The target is a DUF5082 domain-containing protein from Enterococcus.

Target sequence: MSIKEKELKINQQLRQVNLEQEEKCQEIQELEELEADYFSIHQQEQQYYQALIFNNEGSQYTGHFIKLDDEANRIHQYERQRLEDIAERLVSEEVQLRDKEEELYIQRAQLFSDIERVEDDRYGH

Starting minibinder sequence: STAELMVGRQSSLTDLVLEAGNVTPEQKREFADLLRRVAKHIEASAPIDRDDSAEVERALASARDSIAALES

Predicted starting complex, target first:
């Protein structure tokens, strides 16, 4: 593969990495919005359950509403953990893309160094 | 999946809300609105997590059924 063909391939790979970096940035932003919205949903749910428990105190259903409230808090912890796990994955993928981009810049710099050395050898420098 | 857990919980609450005599029509509407927010969250988060679309669709269908029951 010629030096020019190697440069074109590296530049194509850099463009692909940059596209993937943009997609990852958008996913991270979307996840942040989802985390905030879910926190708001859970607060609304807690307020709703508290109102139901208060309005049904002493009824045959009081224990059922309390049990459902307890399980809702447990499911909230599971969903919060899921969103955190997604966030950790997205950050890890972003780091991997940055490392790939840096590796390609190094390869391109070495390619230009090789071009300069070949030209010097050809002209006796 | 978390989507099925969230909706399964809400389906159980829907049954209890419909059975209990002290829940007002406005409280039923408030719960239906909460279910709509949960369904929207499930729908928006599924692509990012790469969730199984069959599981997501089952959860969304269950949420719609609960909403219909609360508003009937």
């Amino acid at each position: 593969m010629s030096i020019k063909e190697k440069e074109l391939k590296i530049n194509q790979q850099l463009r692909q990495v940059n596209l993937e970096q943009e997609e990852k940035c958008q996913e991270i932003q979307e996840l942040e919005e989802l985390e905030a919205d879910y926190f708001s949903i859970h607060q609304q749910e807690q307020q709703y359950y508290q109102a139901l428990i208060f309005n049904n105190e002493g009824s045959q259903y009081t224990g059922h509403f309390i049990k459902l409230d307890d399980e809702a808090n447990r499911i909230h912890q599971y969903e919060r953990q899921r969103l955190e796990d997604i966030a950790e994955r997205l950050v890890s993928e972003e780091v991997q893309l940055r490392d790939k981009e840096e590796e390609l810049y190094i390869q391109r710099a070495q390619l230009f160094s090789d071009i300069e050395r070949v030209e010097d050898d050809r002209y006796g420098h | 999946s978390t989507a099925e857990l969230m909706v399964g919980r809400q389906s159980s609450l829907t049954d209890l809300v419909l059975e209990a005599g002290n829940v007002t029509p406005e409280q039923k509407r408030e719960f239906a609105d909460l279910l709509r927010r949960v369904a929207k969250h499930i729908e928006a988060s599924a692509p990012i997590d790469r969730d199984d679309s069959a599981e997501v669709e089952r959860a969304l269908a269950s949420a719609r059924d609960s909403i219909a029951a609360l508003e009937s």

All structures and binding effects described here were computed rather than measured.

## L16W in the first helix

Predicted engagement of the target stayed about the same with L16W. The binder's Leu16 rested against target Tyr61, His64 and Phe65, and tryptophan kept those partners while adding a hydrogen bond to His64. Losses elsewhere may have offset that gain: binder Gln10 gave up its hydrogen bond to target Glu45, and binder Leu13 left target Phe65. The starting sequence remained the working design.

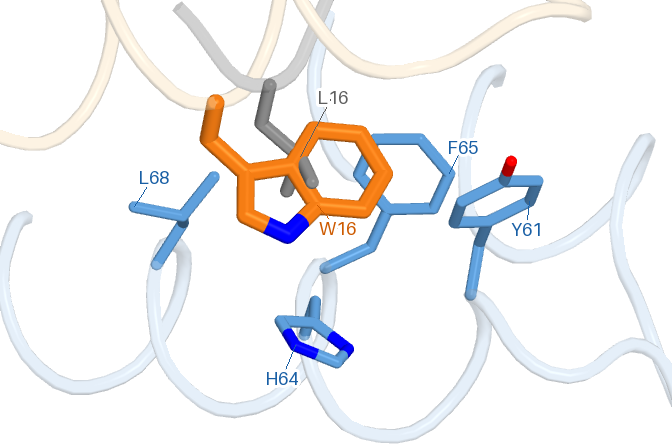
L16W beside target Tyr61, His64, Phe65 and Leu68, with the old side chain in gray, the new one in orange and target residues in blue. Each close-up shows one of several predicted models, with close polar atoms joined by dashes; a bond that most other predictions lack is treated as absent in the text.

## F31L in the second helix

For the F31L variant, predicted affinity rose relative to the working design. Both phenylalanine and leucine lay against target Tyr48, so the local contacts did not explain the gain. The smaller, more flexible leucine may have let the helices settle more comfortably, which would fit a new salt bridge between binder Arg9 and target Glu45. F31L was carried forward.

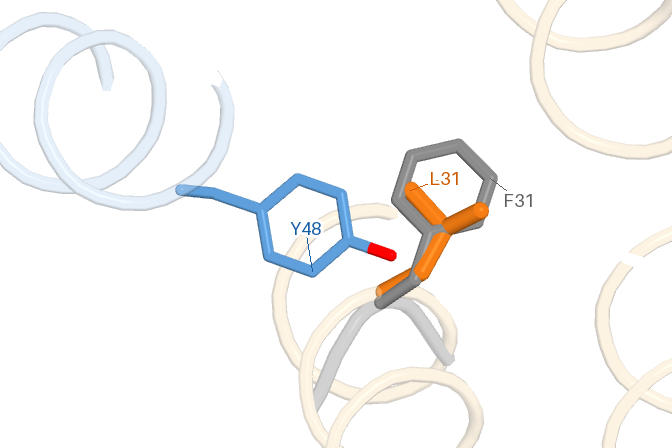
F31L next to target Tyr48.

## Q27E in the second helix

Q27E came out level with the working design in the predictions. The binder's Gln27 hydrogen-bonded to target Tyr48 through its backbone, and glutamate preserved that bond while adding one to target Asn55. Contacts also shifted farther away, where binder His41 switched its hydrogen bond from target Glu79 to Asp37, and binder Arg9 paired with Glu79. The rearrangement brought no apparent net benefit, and Gln27 stayed.

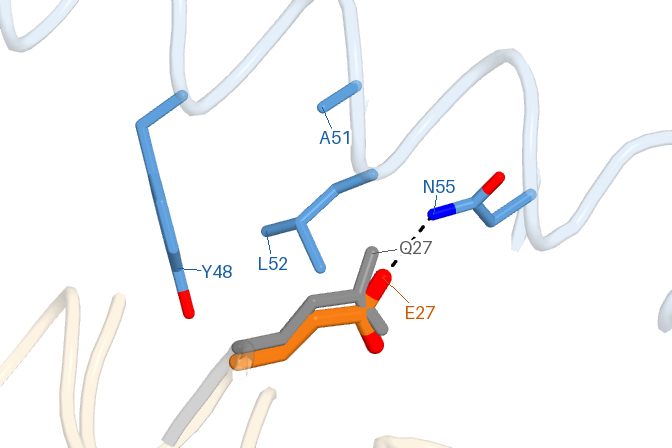
Q27E with target Tyr48, Ala51, Leu52 and Asn55.

## Q27V in the second helix

With Q27V, modelled affinity was neither raised nor lowered appreciably. The backbone hydrogen bond to target Tyr48 survived, as one might expect of a bond that does not use the binder's side chain. Valine added nonpolar contact with the same tyrosine, while binder Val23 eased away from target Leu52. The replacement was not kept.

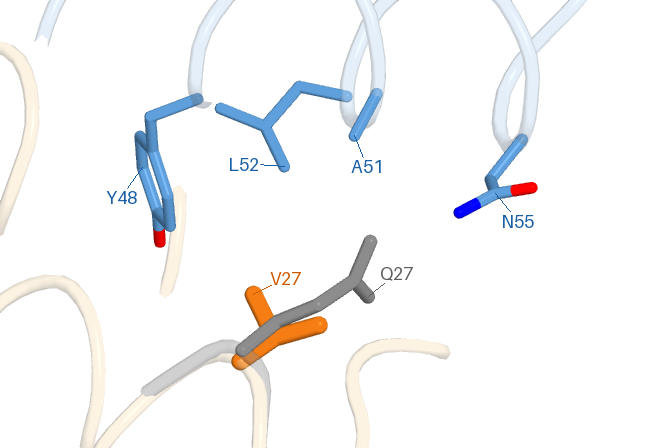
Q27V with target Tyr48, Ala51, Leu52 and Asn55.

## R9N in the first helix

What R9N did, basically, was boost predicted binding. In the working design, binder Arg9 formed a salt bridge with target Glu45, hydrogen-bonded to Tyr49 and lay against Ala72 and Ile75. Asparagine gave up the salt bridge but kept the other partners, and it added hydrogen bonds to target Glu71 and the backbone of Leu68. Elsewhere, binder Thr2 gained contact with target Tyr78 and a hydrogen bond to Glu79, while binder Leu34 reached target Tyr48.

A compact side chain may fit this spot better than a long arginine, even at the price of a charge pair. R9N joined F31L in the working design.

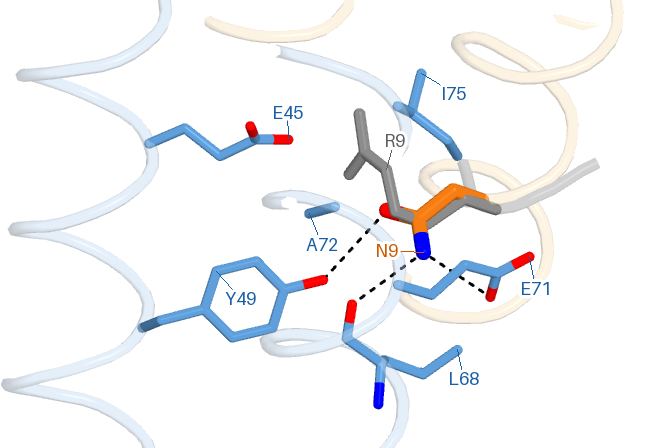
R9N among target Glu45, Tyr49, Leu68, Glu71, Ala72 and Ile75.

## L16Q in the first helix

Computed engagement of the target was essentially unchanged by L16Q. Glutamine kept leucine's contacts with target His64 and Phe65 and hydrogen-bonded to the histidine, but it lost touch with Tyr61. That tyrosine instead gained a hydrogen bond to the backbone of binder Glu19, so polar contacts may have made up for lost packing. The working design kept Leu16.

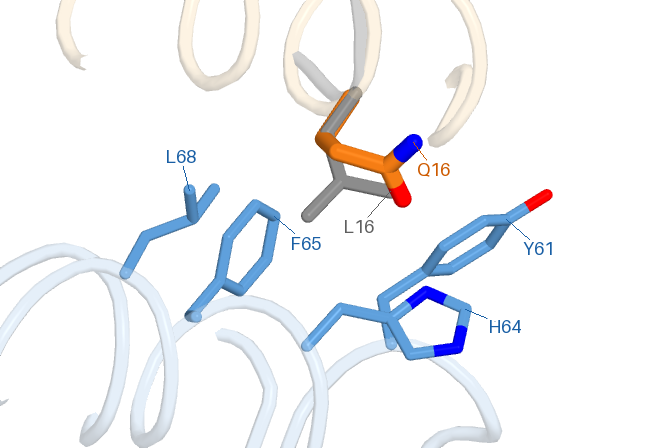
L16Q beside target Tyr61, His64, Phe65 and Leu68.

## H41S in the second helix

For the H41S variant, predicted affinity fell. The binder's His41 had nestled against target Tyr38 and Leu83 while hydrogen-bonding to Glu79. Serine only grazed target Leu34, Asp37 and Ile41, and other contacts went too, including the hydrogen bond from binder Asn9 to target Glu71. Serine can form hydrogen bonds, but it was probably too short to reach histidine's partners. His41 stayed.

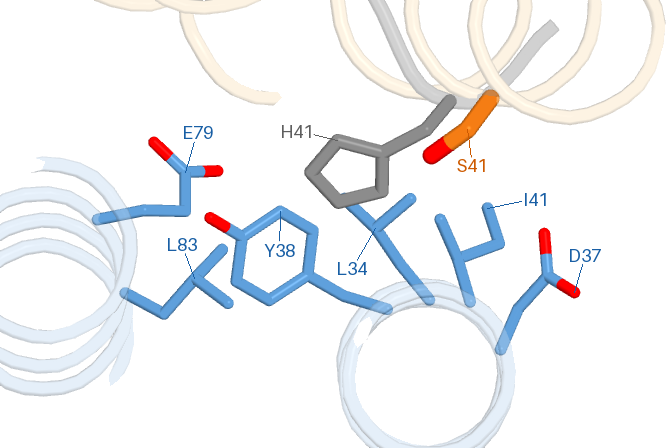
H41S among target Leu34, Asp37, Tyr38, Ile41, Glu79 and Leu83.

## V23S in the loop between the first two helices

V23S came out far behind the working design in the predictions. The binder's Val23 had only brushed target Leu52, too light a contact to explain such a drop, and the serine variant could not be placed reliably on the target. One possibility is that a nonpolar side chain here helps hold the binder's own helices in position, a job that a small polar serine would do poorly. Val23 was retained.

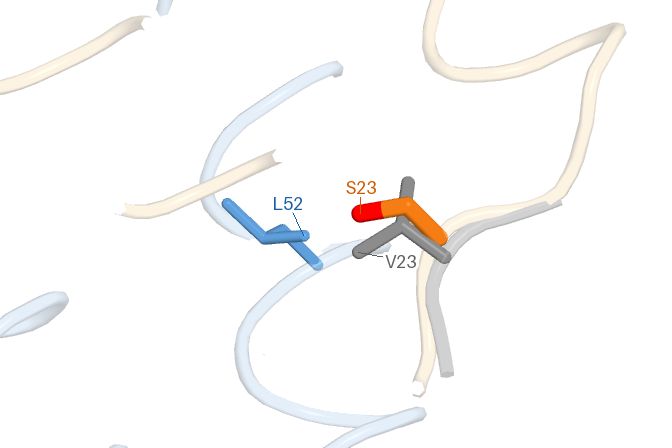
V23S overlaid on the working design's pose, with target Leu52.

## N9V in the first helix

With N9V, expected affinity was neither clearly raised nor lowered. Valine sat against target Glu71, Ala72 and Ile75 as asparagine had, but lost the hydrogen bonds to Tyr49, Glu71 and the Leu68 backbone. Since a side chain unable to make those bonds did about as well, asparagine's advantage over arginine probably owed more to compact size, or to removal of the charge, than to hydrogen bonding. Asn9 stayed in the working design.

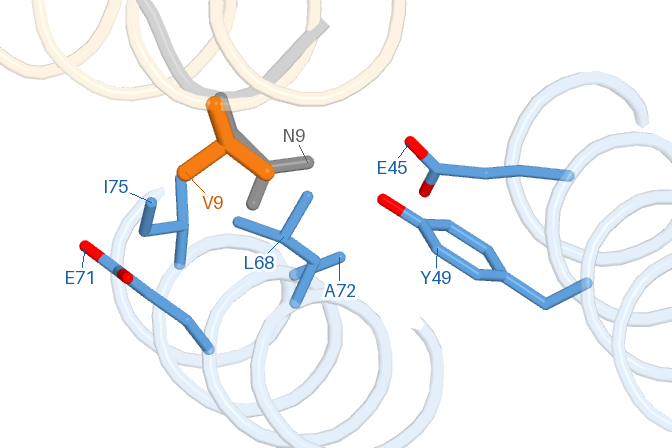
N9V among target Glu45, Tyr49, Leu68, Glu71, Ala72 and Ile75.

## V23L in the loop between the first two helices

V23L basically left predicted binding as it was. The longer leucine made fuller contact with target Leu52 than valine had, without any evident reward. Taken together with the serine variant, this suggested that nonpolar character mattered more at this position than closer contact with the target. The working design kept Val23.

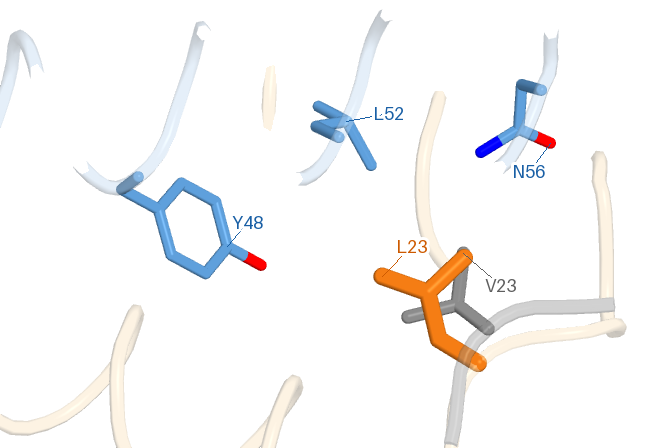
V23L near target Tyr48, Leu52 and Asn56.

## T2N at the start of the first helix

Modelled engagement of the target held steady with T2N. The binder's Thr2 touched target Tyr78 and Glu79 and hydrogen-bonded to the glutamate. Asparagine kept that bond and the tyrosine contact, trading the packing against Glu79 for a hydrogen bond to the Tyr78 backbone. These small polar residues seemed to do much the same job, and Thr2 stayed.

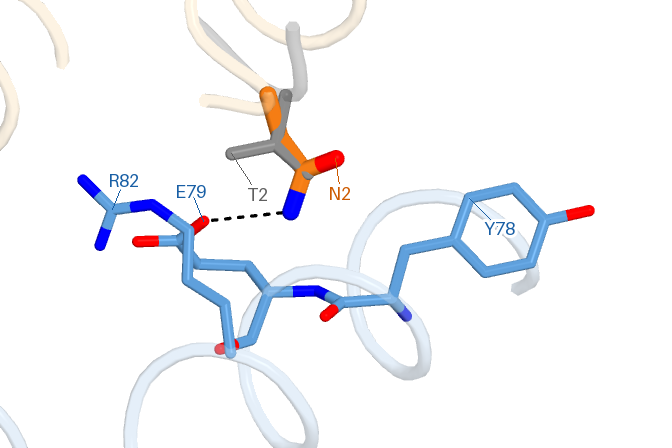
T2N beside target Tyr78, Glu79 and Arg82.

## H41M in the second helix

For the H41M variant, computed affinity dropped below that of the working design. Methionine kept histidine's contact with target Tyr38 and also lay against target Leu34 and Ile41, but it lost the Leu83 contact and the hydrogen bond to Glu79. In the binder's first helix, Thr2, Met6 and Asn9 shed contacts as well. Methionine has far more reach than serine, so length alone apparently could not stand in for histidine's polar ring. The replacement was set aside.

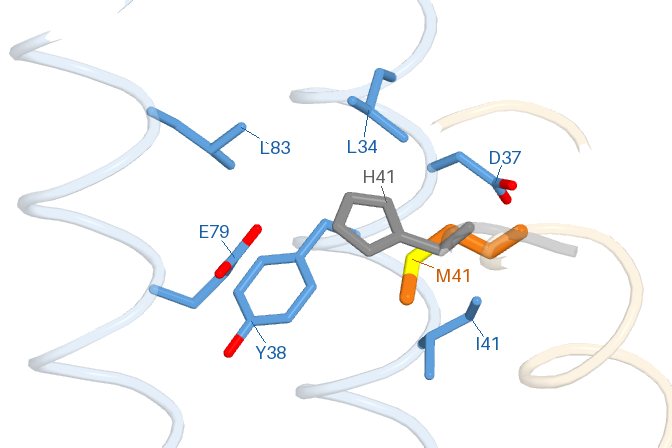
H41M among target Leu34, Asp37, Tyr38, Ile41, Glu79 and Leu83.

## L16I in the first helix

L16I was predicted to be level with the working design. Isoleucine branches closer to the backbone than leucine does, yet it met the same target residues, Tyr61, His64 and Phe65. Having also accepted tryptophan and glutamine, this aromatic patch appeared undemanding about its partner's shape and polarity. Leu16 remained in the binder.

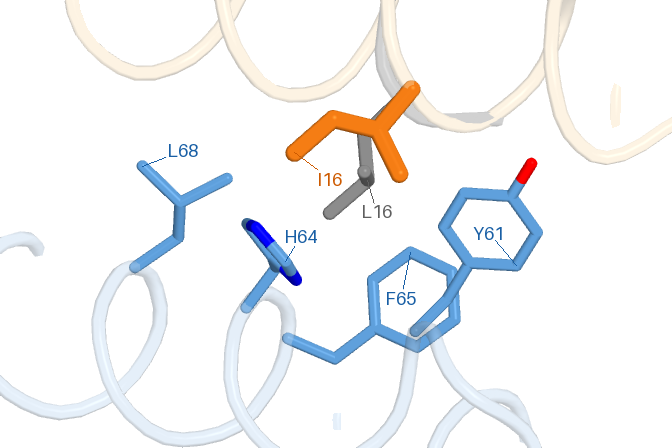
L16I beside target Tyr61, His64, Phe65 and Leu68.

## Q27F in the second helix

With Q27F, predicted affinity moved neither up nor down to any real degree. Phenylalanine retained the backbone hydrogen bond to target Tyr48 and spread its ring across Tyr48, Ala51 and Asn55. The extra coverage earned nothing, which suggested that the side chain mattered little here: every residue tried at this position kept the same backbone bond and fared alike. The binder kept Gln27.

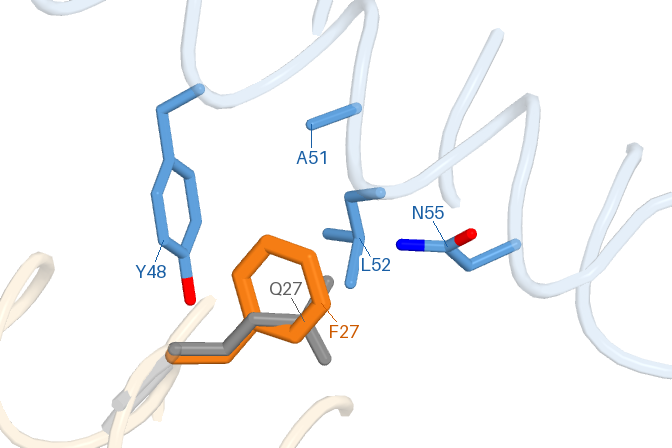
Q27F with target Tyr48, Ala51, Leu52 and Asn55.

## A44F in the second helix

In effect, A44F left modelled binding where it was. The binder's Ala44 already touched target Leu34, and the much larger phenylalanine found no additional partner. There seemed to be room for a ring here, but no pocket that would reward one. The replacement was not carried forward.

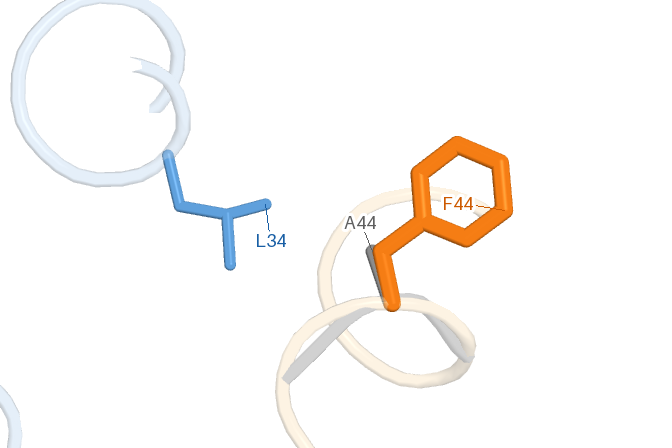
A44F next to target Leu34.

## V38L in the second helix

Predicted engagement of the target persisted largely unchanged with V38L. The binder's Val38 only skimmed target Ile41, and leucine made similarly faint contact with Ile41 and Tyr38, while binder Thr2 lost its packing against target Glu79. An extra carbon was probably too little to bring this position firmly into the interface. Val38 stayed.

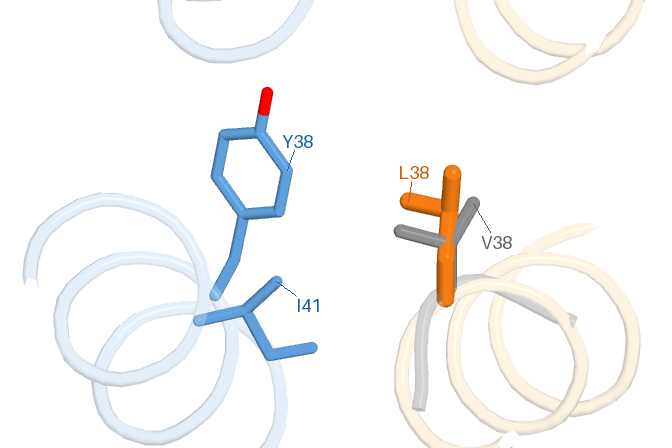
V38L near target Tyr38 and Ile41.

## N22L in the loop between the first two helices

For the N22L variant, expected affinity stayed level. The binder's Asn22 had hydrogen-bonded to target Asn56, whereas leucine, with no polar group on its side chain, made only glancing contact. The bond apparently contributed little, as often happens where water can supply an equally good partner. The working design kept Asn22.

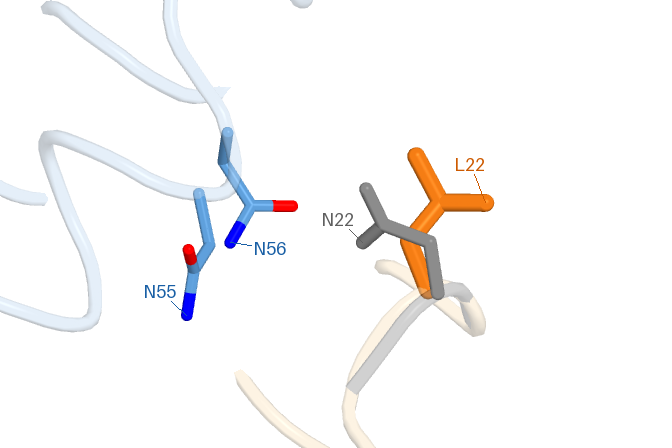
N22L beside target Asn55 and Asn56.

## M6D in the first helix

M6D was predicted to fall far behind the working design. The binder's Met6 had stretched across target Tyr38, Ile75 and Glu79. No trustworthy arrangement of the complex emerged with aspartate, so its contacts could not be read. A likely explanation is that it removed nonpolar packing while putting a negative charge near target Glu79, in a place where water might struggle to reach it. Met6 was retained.

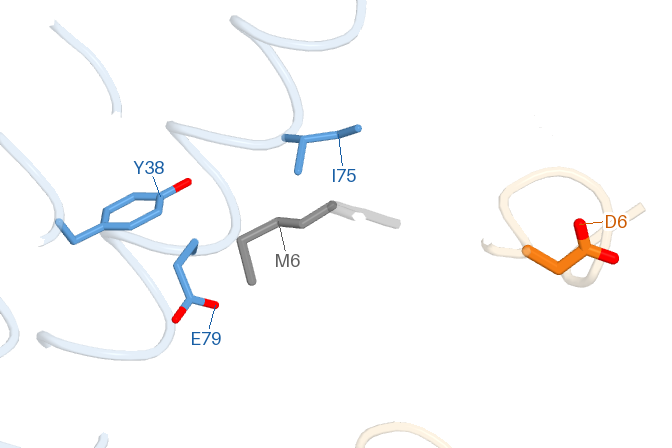
M6D overlaid on the working design's pose, with target Tyr38, Ile75 and Glu79.

## H41V in the second helix

With H41V, modelled affinity was lowered. Valine touched target Asp37, Tyr38 and Ile41 but, like serine and methionine, lacked histidine's hydrogen bond to Glu79 and its contact with Leu83. That shared loss was a plausible cause, although these variants could not separate the bond from the packing. All three also broke the hydrogen bond between binder Asn9 and target Glu71, but N9V had suggested that this bond was dispensable. The binder kept His41.

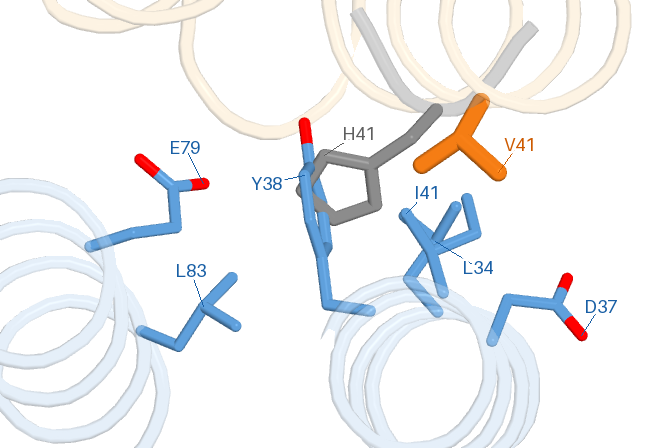
H41V among target Leu34, Asp37, Tyr38, Ile41, Glu79 and Leu83.

## The resulting design

The best design combined F31L and R9N. Its predicted binding was far better than that of the starting sequence, and its interface was modelled with confidence.

Final sequence: STAELMVGNQSSLTDLVLEAGNVTPEQKRELADLLRRVAKHIEASAPIDRDDSAEVERALASARDSIAALES

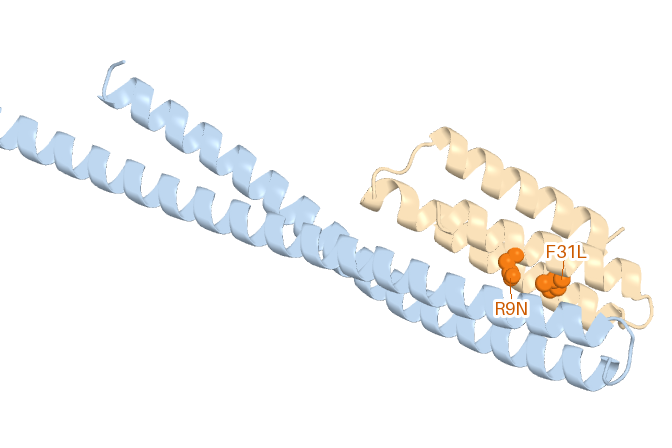
The whole final complex, with the target in pale blue, the binder in pale orange and the side chains from R9N and F31L as orange spheres.

## What this target wants from a binder

The predictions favor two binder helices lying along the target's helical surface. On the first, they favor a long nonpolar methionine at position 6, against target Tyr38 and Ile75, and a compact residue such as asparagine or valine at position 9, beside target Glu71, Ala72 and Ile75. On the second, they favor leucine over phenylalanine at position 31, against target Tyr48, and histidine at position 41, where it can both touch target Tyr38 and Leu83 and hydrogen-bond to Glu79. In the connecting loop, they favor a nonpolar valine or leucine at position 23.

The modelled interface also included nonpolar contacts from binder Leu13 and Leu34, along with salt bridges from binder Arg37 to target Asp37 and from binder Asp49 and Asp51 to target Arg82. Those positions were never varied, so their importance remains untested. Binder positions 2, 16, 22, 27, 38 and 44 tolerated the replacements tried, and added bulk or hydrogen bonds there brought no predicted gain.

The predictions argue most strongly against aspartate at binder position 6 and serine at 23. They also disfavor arginine at 9, phenylalanine at 31, and serine, methionine or valine in place of the histidine at 41.